# Reshaping a minibinder against a DUF1492 protein

The binder covers a mostly helical surface of a DUF1492 domain-containing protein from Bacillota, where hydrophobic side chains lie among polar and charged ones, with a loop to one side.

Target sequence: MNAKTYLGQAYRMNLRINNQLEQLEQLKALTSKITSSFGKERVSCTKEKSPMENAIIKIVVAEDEINRTIDRFIDLKVEISSNIQKLDNFENRILLELRYLCFNTWEEIAAKMNYRTSYIYKIHNRALKAMEKVMLGGKV

Starting binder, 90 residues: DEAVRRAFREFLREARRGPDSPEVERAKERYLALLRRLPAREIHRAADVVLAEMKRFKDEPEVRRQLRRLLREAKRLNQEQARREARRRQ

A model of the two together, with the target as the first chain:
Amino acid sequence: MNAKTYLGQAYRMNLRINNQLEQLEQLKALTSKITSSFGKERVSCTKEKSPMENAIIKIVVAEDEINRTIDRFIDLKVEISSNIQKLDNFENRILLELRYLCFNTWEEIAAKMNYRTSYIYKIHNRALKAMEKVMLGGKV
Amino acid sequence: DEAVRRAFREFLREARRGPDSPEVERAKERYLALLRRLPAREIHRAADVVLAEMKRFKDEPEVRRQLRRLLREAKRLNQEQARREARRRQ
């Protein structure tokens, strides 16, 4: 796995969390609609799970999934940050942090570091090369 | 941002004393109320502080769970504020 793919894991996990949070809110809204639209069905007539019980189970499962995904995201960001801190070059560290932990655009990074965007791409390539060395030294 | 730091320390203190106590929820609400008043960049920085503290509590899963909950809410506020700021630039 190359440095860019490794560093990009946090961004992909962040997108997954955002999507999961959106799906959970939609699920909660649907369940609230069911409760307010109709009363309970004749529950005494069946031993099967009702549509309401199934919706609640989906919410509980979704909440648990989100919590696990957030835990993985936290551990991943901490690990990536720790490996970035092994780089000697200050500019390489700052650029990788801004890009891959803070999710800044290249334009935002250029503005924050007070460089032209073309020079930012040069730093990025240099930083990826340095990160490859850290990954080789840190791998078992 | 001293008020934000004090609110976070209070949240952490309550989480360590009793992670399931109602004092944790009240401290969380106070912290989030302060975050709602900040620009998106500052909310992001506050969330990074929470994340950094989580590695200190790797062996205390209940405290880490409360920090995770706080992080989730801080991320939510960050996204909401960032969207408002983008609309203002229109």

On the binder's helix 3, H44 rests against target C102, D48 forms a salt bridge with target K77, and L51 touches target I74. On helix 4, R72 lies against target L21 and K75 hydrogen-bonds to target N14.

All structures and binding effects here are computed, not measured. Every change is to the binder, and each design is built from and compared with the running best.

## 1. R68Y

R68Y lowers predicted affinity. The arginine on helix 4 only grazes target N67, and with tyrosine there the binder has no reliable placement. Losing a positive charge near acidic target D71 may be the cost.

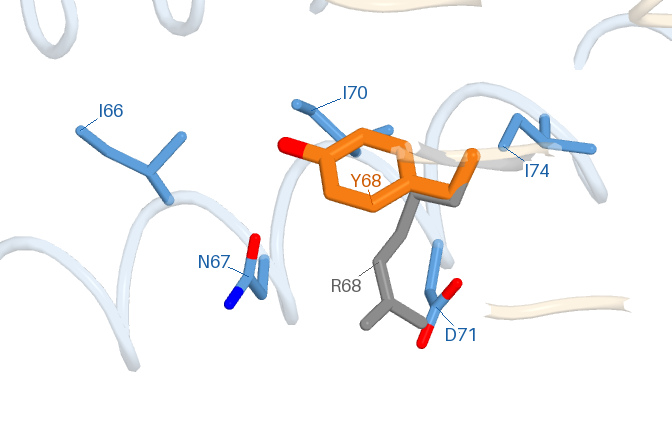
R68Y laid onto the earlier pose near target N67, I70 and D71, with the old side chain gray, the new one orange and target residues blue. Each close-up shows one of several predicted models, with close polar atoms joined by dashes; only those that persist from model to model count as bonds in the text.

## 2. R41Q, R64N, R68N, Q79S

Together, R41Q, R64N, R68N and Q79S underperform in silico. The original residues made faint target contact at most, yet the variant finds no dependable pose. Removing positive charge is a possible cause, though no single change can be blamed.

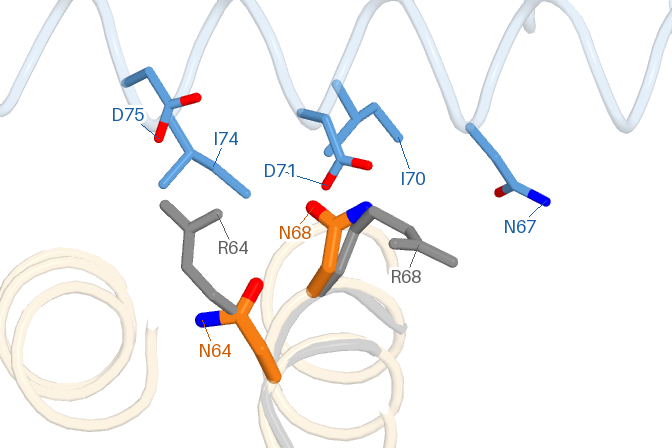
R68N and R64N laid onto the earlier pose near target N67, D71 and D75.

## 3. H44Q, R68K

With H44Q and R68K, predicted affinity is higher, and both changes enter the running best. On helix 3, Q44 only brushes target C102 and F103. K68 keeps its positive charge, lies against target N67 and I70, and forms a salt bridge with target D71.

The pose also shifts: binder R41 pairs with target E108, L71 reaches target I70, and R72 reaches target I66. The gain may come from this broader fit, and the credit is shared.

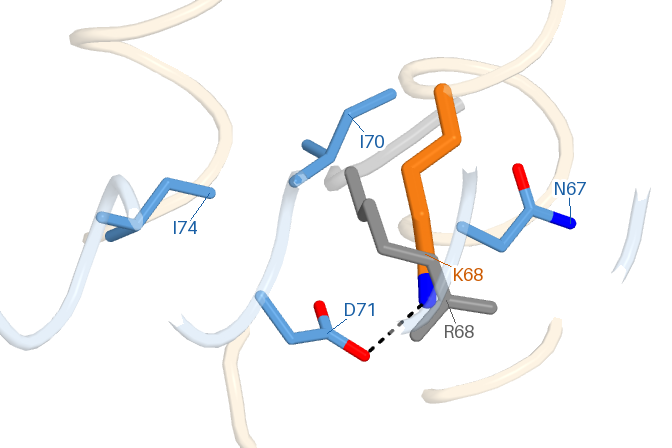
R68K beside target N67, I70, D71 and I74.

## 4. K55H

K55H underperforms the running best in silico. On helix 3, histidine touches target V78 just as lysine did, but binder K68 and R72 both lose target I70. The penalty may therefore be indirect.

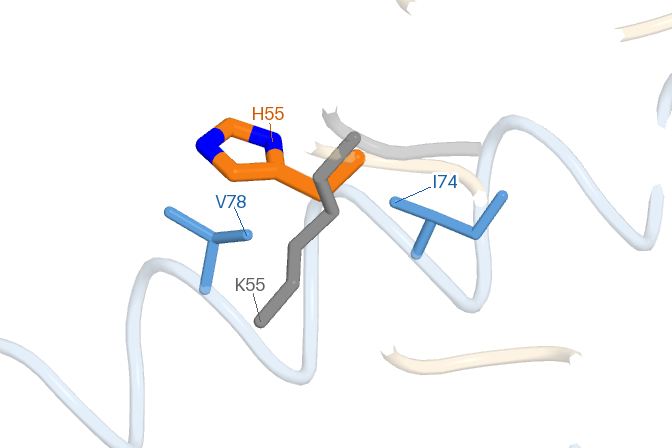
K55H beside target I74 and V78.

## 5. R41Q, L51M, M54L, R72V

Combining R41Q, L51M, M54L and R72V gives lower predicted affinity. Q41 drops the salt bridge to target E108, M51 loses target I74, and both L54 and the unchanged L71 lose target I70. The short V72 only skims target L21, I66 and I70 and cannot keep arginine's hydrogen bond to target N67. Any of these losses could contribute.

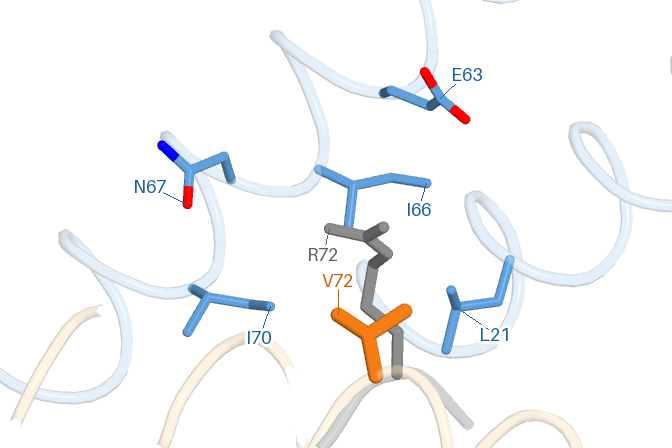
R72V beside target L21, I66, N67 and I70.

## 6. R41H, Q44E, R72H, K75T

Predicted affinity is far lower with R41H, Q44E, R72H and K75T, and no reliable pose emerges. R41 had paired with target E108, while the long chains of R72 and K75 had covered target L21 and its hydrophobic neighbours. The replacements plausibly give up too much reach and positive charge.

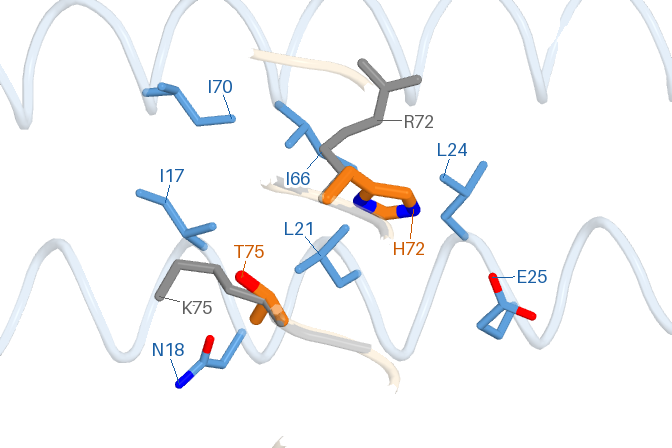
R72H and K75T laid onto the earlier pose near target I17, L21, I66 and I70.

## 7. R72S

R72S alone underperforms by a wide margin in silico, leaving the binder's placement uncertain. Arginine had laid its carbon chain across target L21, I66 and I70 while its tip hydrogen-bonded to target N67. Serine is probably too short for either job.

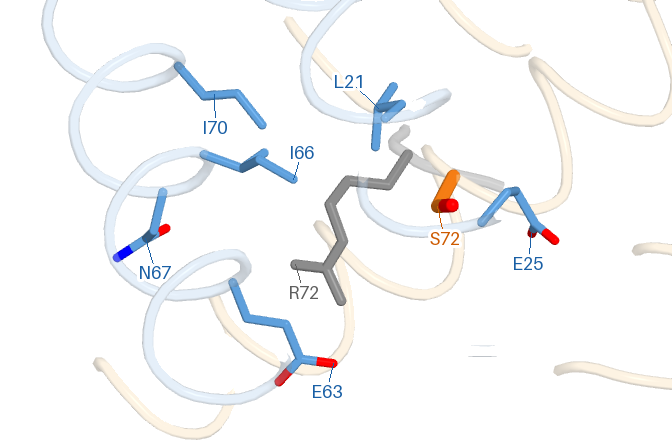
R72S beside target L21, I66, N67 and I70.

## 8. M54I

M54I greatly outperforms the running best in silico and is carried forward. On helix 3, methionine touched target I70 and I74, whereas isoleucine touches only I74. Binder R76 gains a salt bridge with target E25, but R41 loses its bridge to target E108 and R72 leaves target I70.

These contacts do not explain so large a gain. A stiffer, branched side chain may seat the helix better.

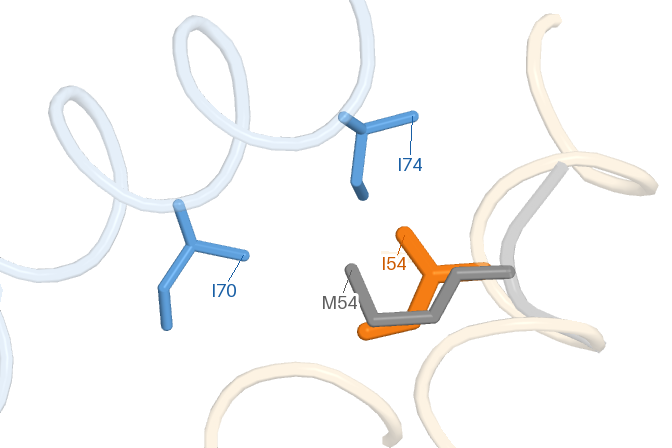
M54I beside target I70 and I74.

## 9. R45E, K55H, D59G, K75M

R45E, K55H, D59G and K75M together raise predicted affinity, and all are kept. R45 had no stable partner, but the oppositely charged E45 pairs with target K112. Nearby, binder R41 gains hydrogen bonds to the backbone of target C102 and F103 and rests on target N104, which may help secure this end of helix 3.

H55 keeps lysine's contacts with target I74 and V78, and G59, in a loop, stays clear of the target. M75 retains target I17 but gives up target L21 and the hydrogen bonds to target N14 and N18. Binder K68 also loses target I70. Since K55H underperformed alone, its presence here does not show that it helps.

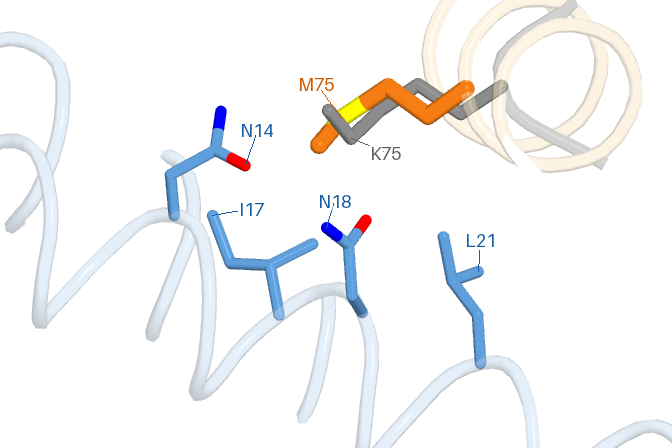
K75M beside target N14, I17, N18 and L21.

## 10. R41Y, D48G, H55R, R76Y

A design carrying R41Y, D48G, H55R and R76Y has much lower predicted affinity. Y41 loses arginine's hold on the target loop and its salt bridge to target E108, and G48 has no side chain to pair with target K77. R55 loses target I74, while Y76 stays against target E25. A new hydrogen bond from binder Q44 to the backbone of target C102 apparently cannot compensate.

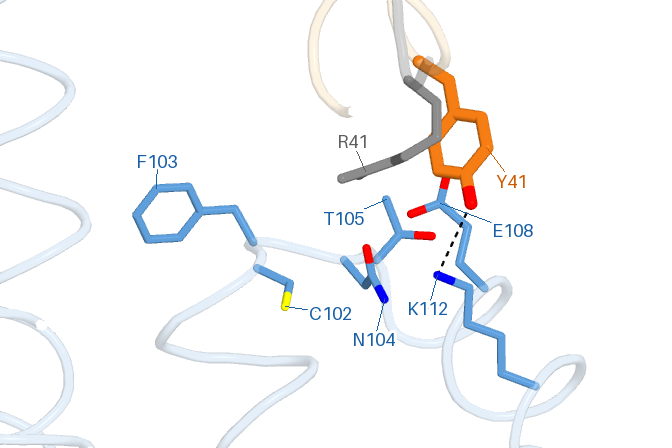
R41Y beside target C102, F103, N104 and E108.

## 11. L51Y, E73Q

L51Y with E73Q underperforms badly in silico. Leucine had nestled against target F73, I74 and K77; tyrosine loses F73, and binder R41 lets go of the target loop. Position 73 of the binder had only grazed target K28, so the bulkier ring at 51 is the likelier cause, though it is not tested alone.

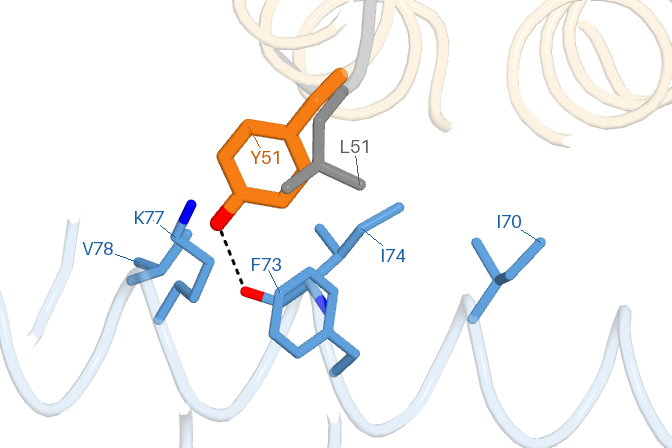
L51Y beside target F73, I74 and K77.

## 12. R41E, K68R, R69A, Q79F

Predicted affinity drops sharply with R41E, K68R, R69A and Q79F. The binder adopts a different pose, with F79 spread over target N14, I17, N18, L21 and F73, and R68 paired with target D75 instead of D71. E41 has no steady contact, perhaps repelled by target E108, and position 69 remains unengaged. A well-surrounded aromatic ring does not guarantee a better interface.

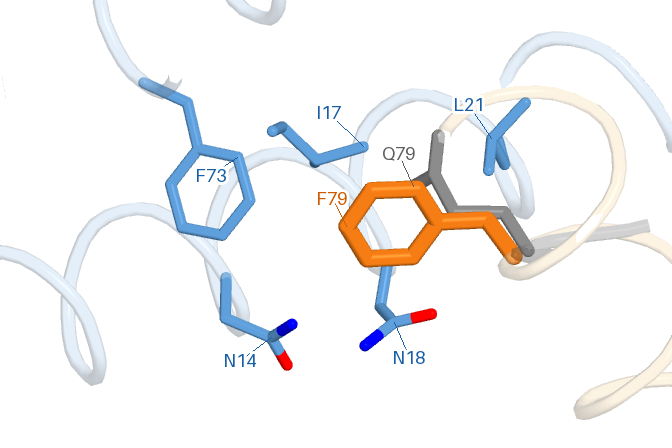
Q79F near target N14, I17, L21 and F73, with the old binder laid onto the new pose.

## 13. R64K, K68P, E73R, R83I

The set R64K, K68P, E73R and R83I falls far below the running best in silico, with no trustworthy pose. R64 and K68 had formed salt bridges with target D71, and R83 with target E22. Proline and isoleucine cannot make such pairs, and proline may also distort helix 4.

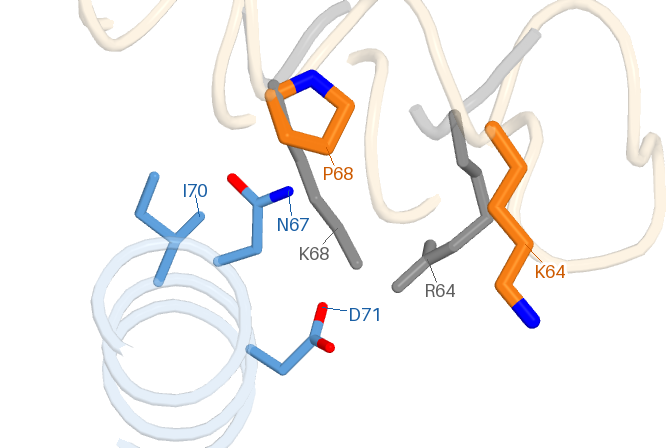
K68P and R64K laid onto the earlier pose near target N67, I70 and D71.

## 14. R41I, L51F, E73K, R76Q

R41I, L51F, E73K and R76Q yield far lower predicted affinity. I41 cannot hydrogen-bond to the target loop through its side chain, and F51 loses target F73, as tyrosine did. K73 has no steady partner, and Q76 moves from target E25 to L21. Binder K68 and R72 gain some packing, but the salt bridges from D48 to target K77 and from R64 to target D71 disappear, suggesting a generally disturbed fit.

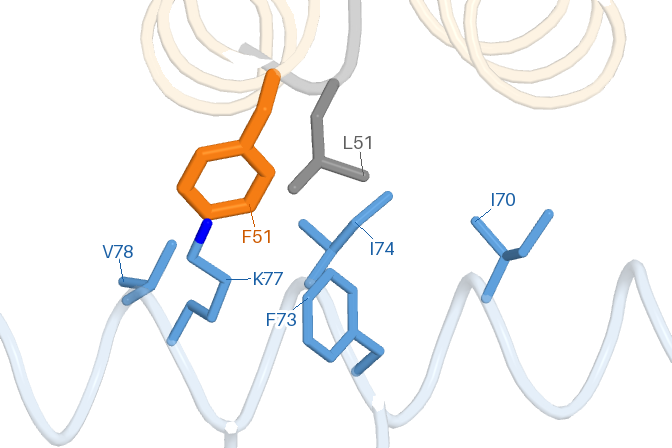
L51F beside target F73, I74 and K77.

## 15. R41Y

On its own, R41Y lowers predicted affinity. Tyrosine merely brushes target K112, whereas arginine bound the backbone of target C102 and F103 and paired with target E108. Its positive charge and several hydrogen-bond donors appear to suit this site. The drop is smaller than in design 10, so the other changes there probably added to the loss.

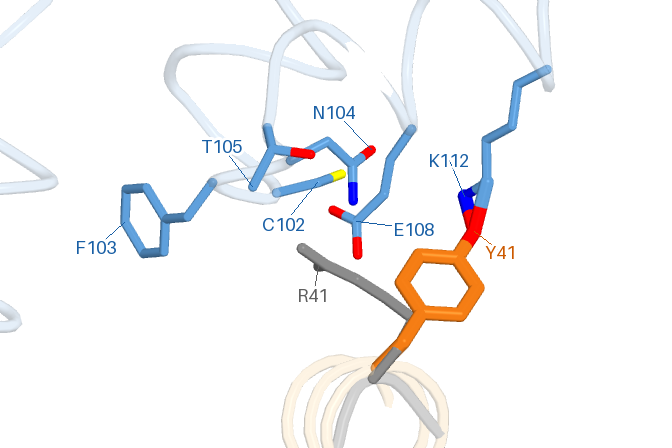
R41Y beside target C102, F103, E108 and K112.

## 16. E45N, K68E

With E45N and K68E, the design strongly underperforms in silico and its pose is unresolved. N45 removes the charge that paired with target K112, and E68 puts an acid where lysine faced acidic target D71. Lost attraction and new repulsion could both contribute.

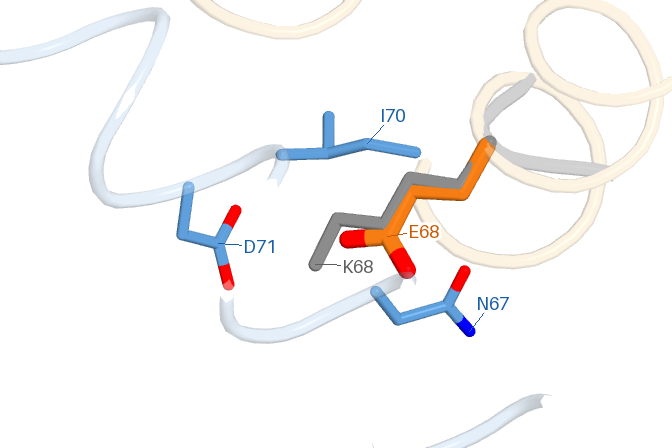
K68E laid onto the earlier pose near target N67, I70 and D71.

## 17. R41H, R64F, K68V, Q79Y

Predicted affinity is much lower for R41H, R64F, K68V and Q79Y. In a different pose, Y79 hydrogen-bonds to target N14 and covers target I17, L21, I70 and F73. H41 disengages, F64 lands on target V78, and V68 only skims the surface. The new packing seems a poor trade for the salt bridges to target D71 and E108.

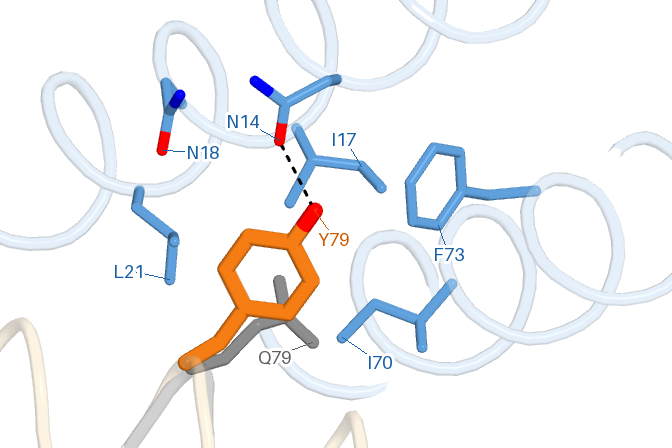
Q79Y near target N14, I17, L21 and F73, with the old binder laid onto the new pose.

## 18. R41E, R72Q, E73N, R83K

R41E, R72Q, E73N and R83K underperform heavily in silico. K83 still pairs with target E22, and N73 loses only a faint contact. Q72 keeps target L21, I66 and N67 but lacks arginine's salt bridge to target E63. E41 detaches, and binder E45 and D48 lose their bridges to target K112 and K77, so weakened anchoring of helix 3 may explain much of the drop.

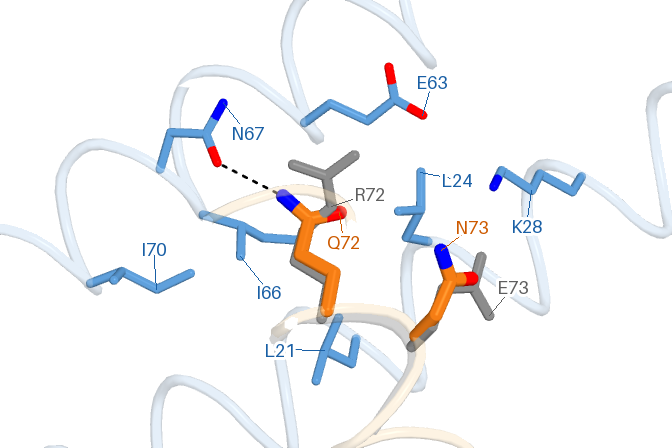
R72Q and E73N beside target L21, K28, E63, I66 and N67.

## The best design and what the target wants

Design 9 is the best overall, carrying H44Q, R45E, M54I, K55H, D59G, R68K and K75M. Its predicted affinity is far higher than the start's, and its interface is modelled with confidence.

Final binder: DEAVRRAFREFLREARRGPDSPEVERAKERYLALLRRLPAREIQEAADVVLAEIHRFKGEPEVRRQLKRLLREAMRLNQEQARREARRRQ

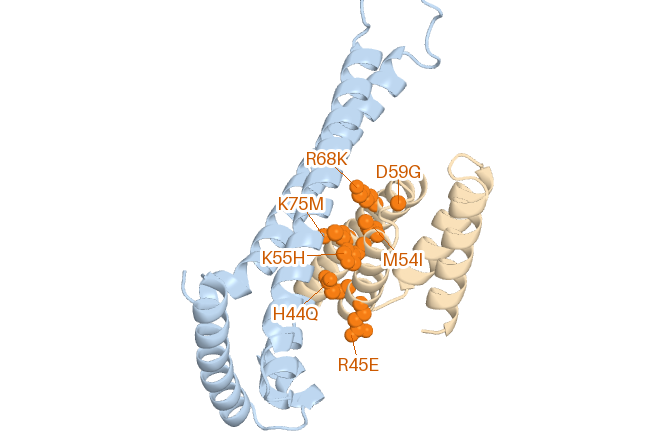
The final complex, with the target pale blue, the binder pale orange and side chains that differ from the start as orange spheres.

The predictions favor moderately sized aliphatic residues over the target's hydrophobic centre: binder L51 against target F73 and I74, I54 against target I74, and L71 against target I70. Isoleucine at 54 is the only change shown to help by itself.

Around that centre, they favor matched charges. Single changes support arginine at binder position 41, for the target loop and E108, and at 72, where it spans target L21 and I66 and reaches E63 and N67. With less direct evidence, they favor acids at binder 45 and 48 for target K112 and K77, and basic residues at 64 and 68 for target D71 and at 83 for target E22.

The predictions argue against replacing binder R41 or R72, or removing the positive charge at 68. Aromatic rings at binder 51 or 79 also look best avoided, although they appear only alongside other changes.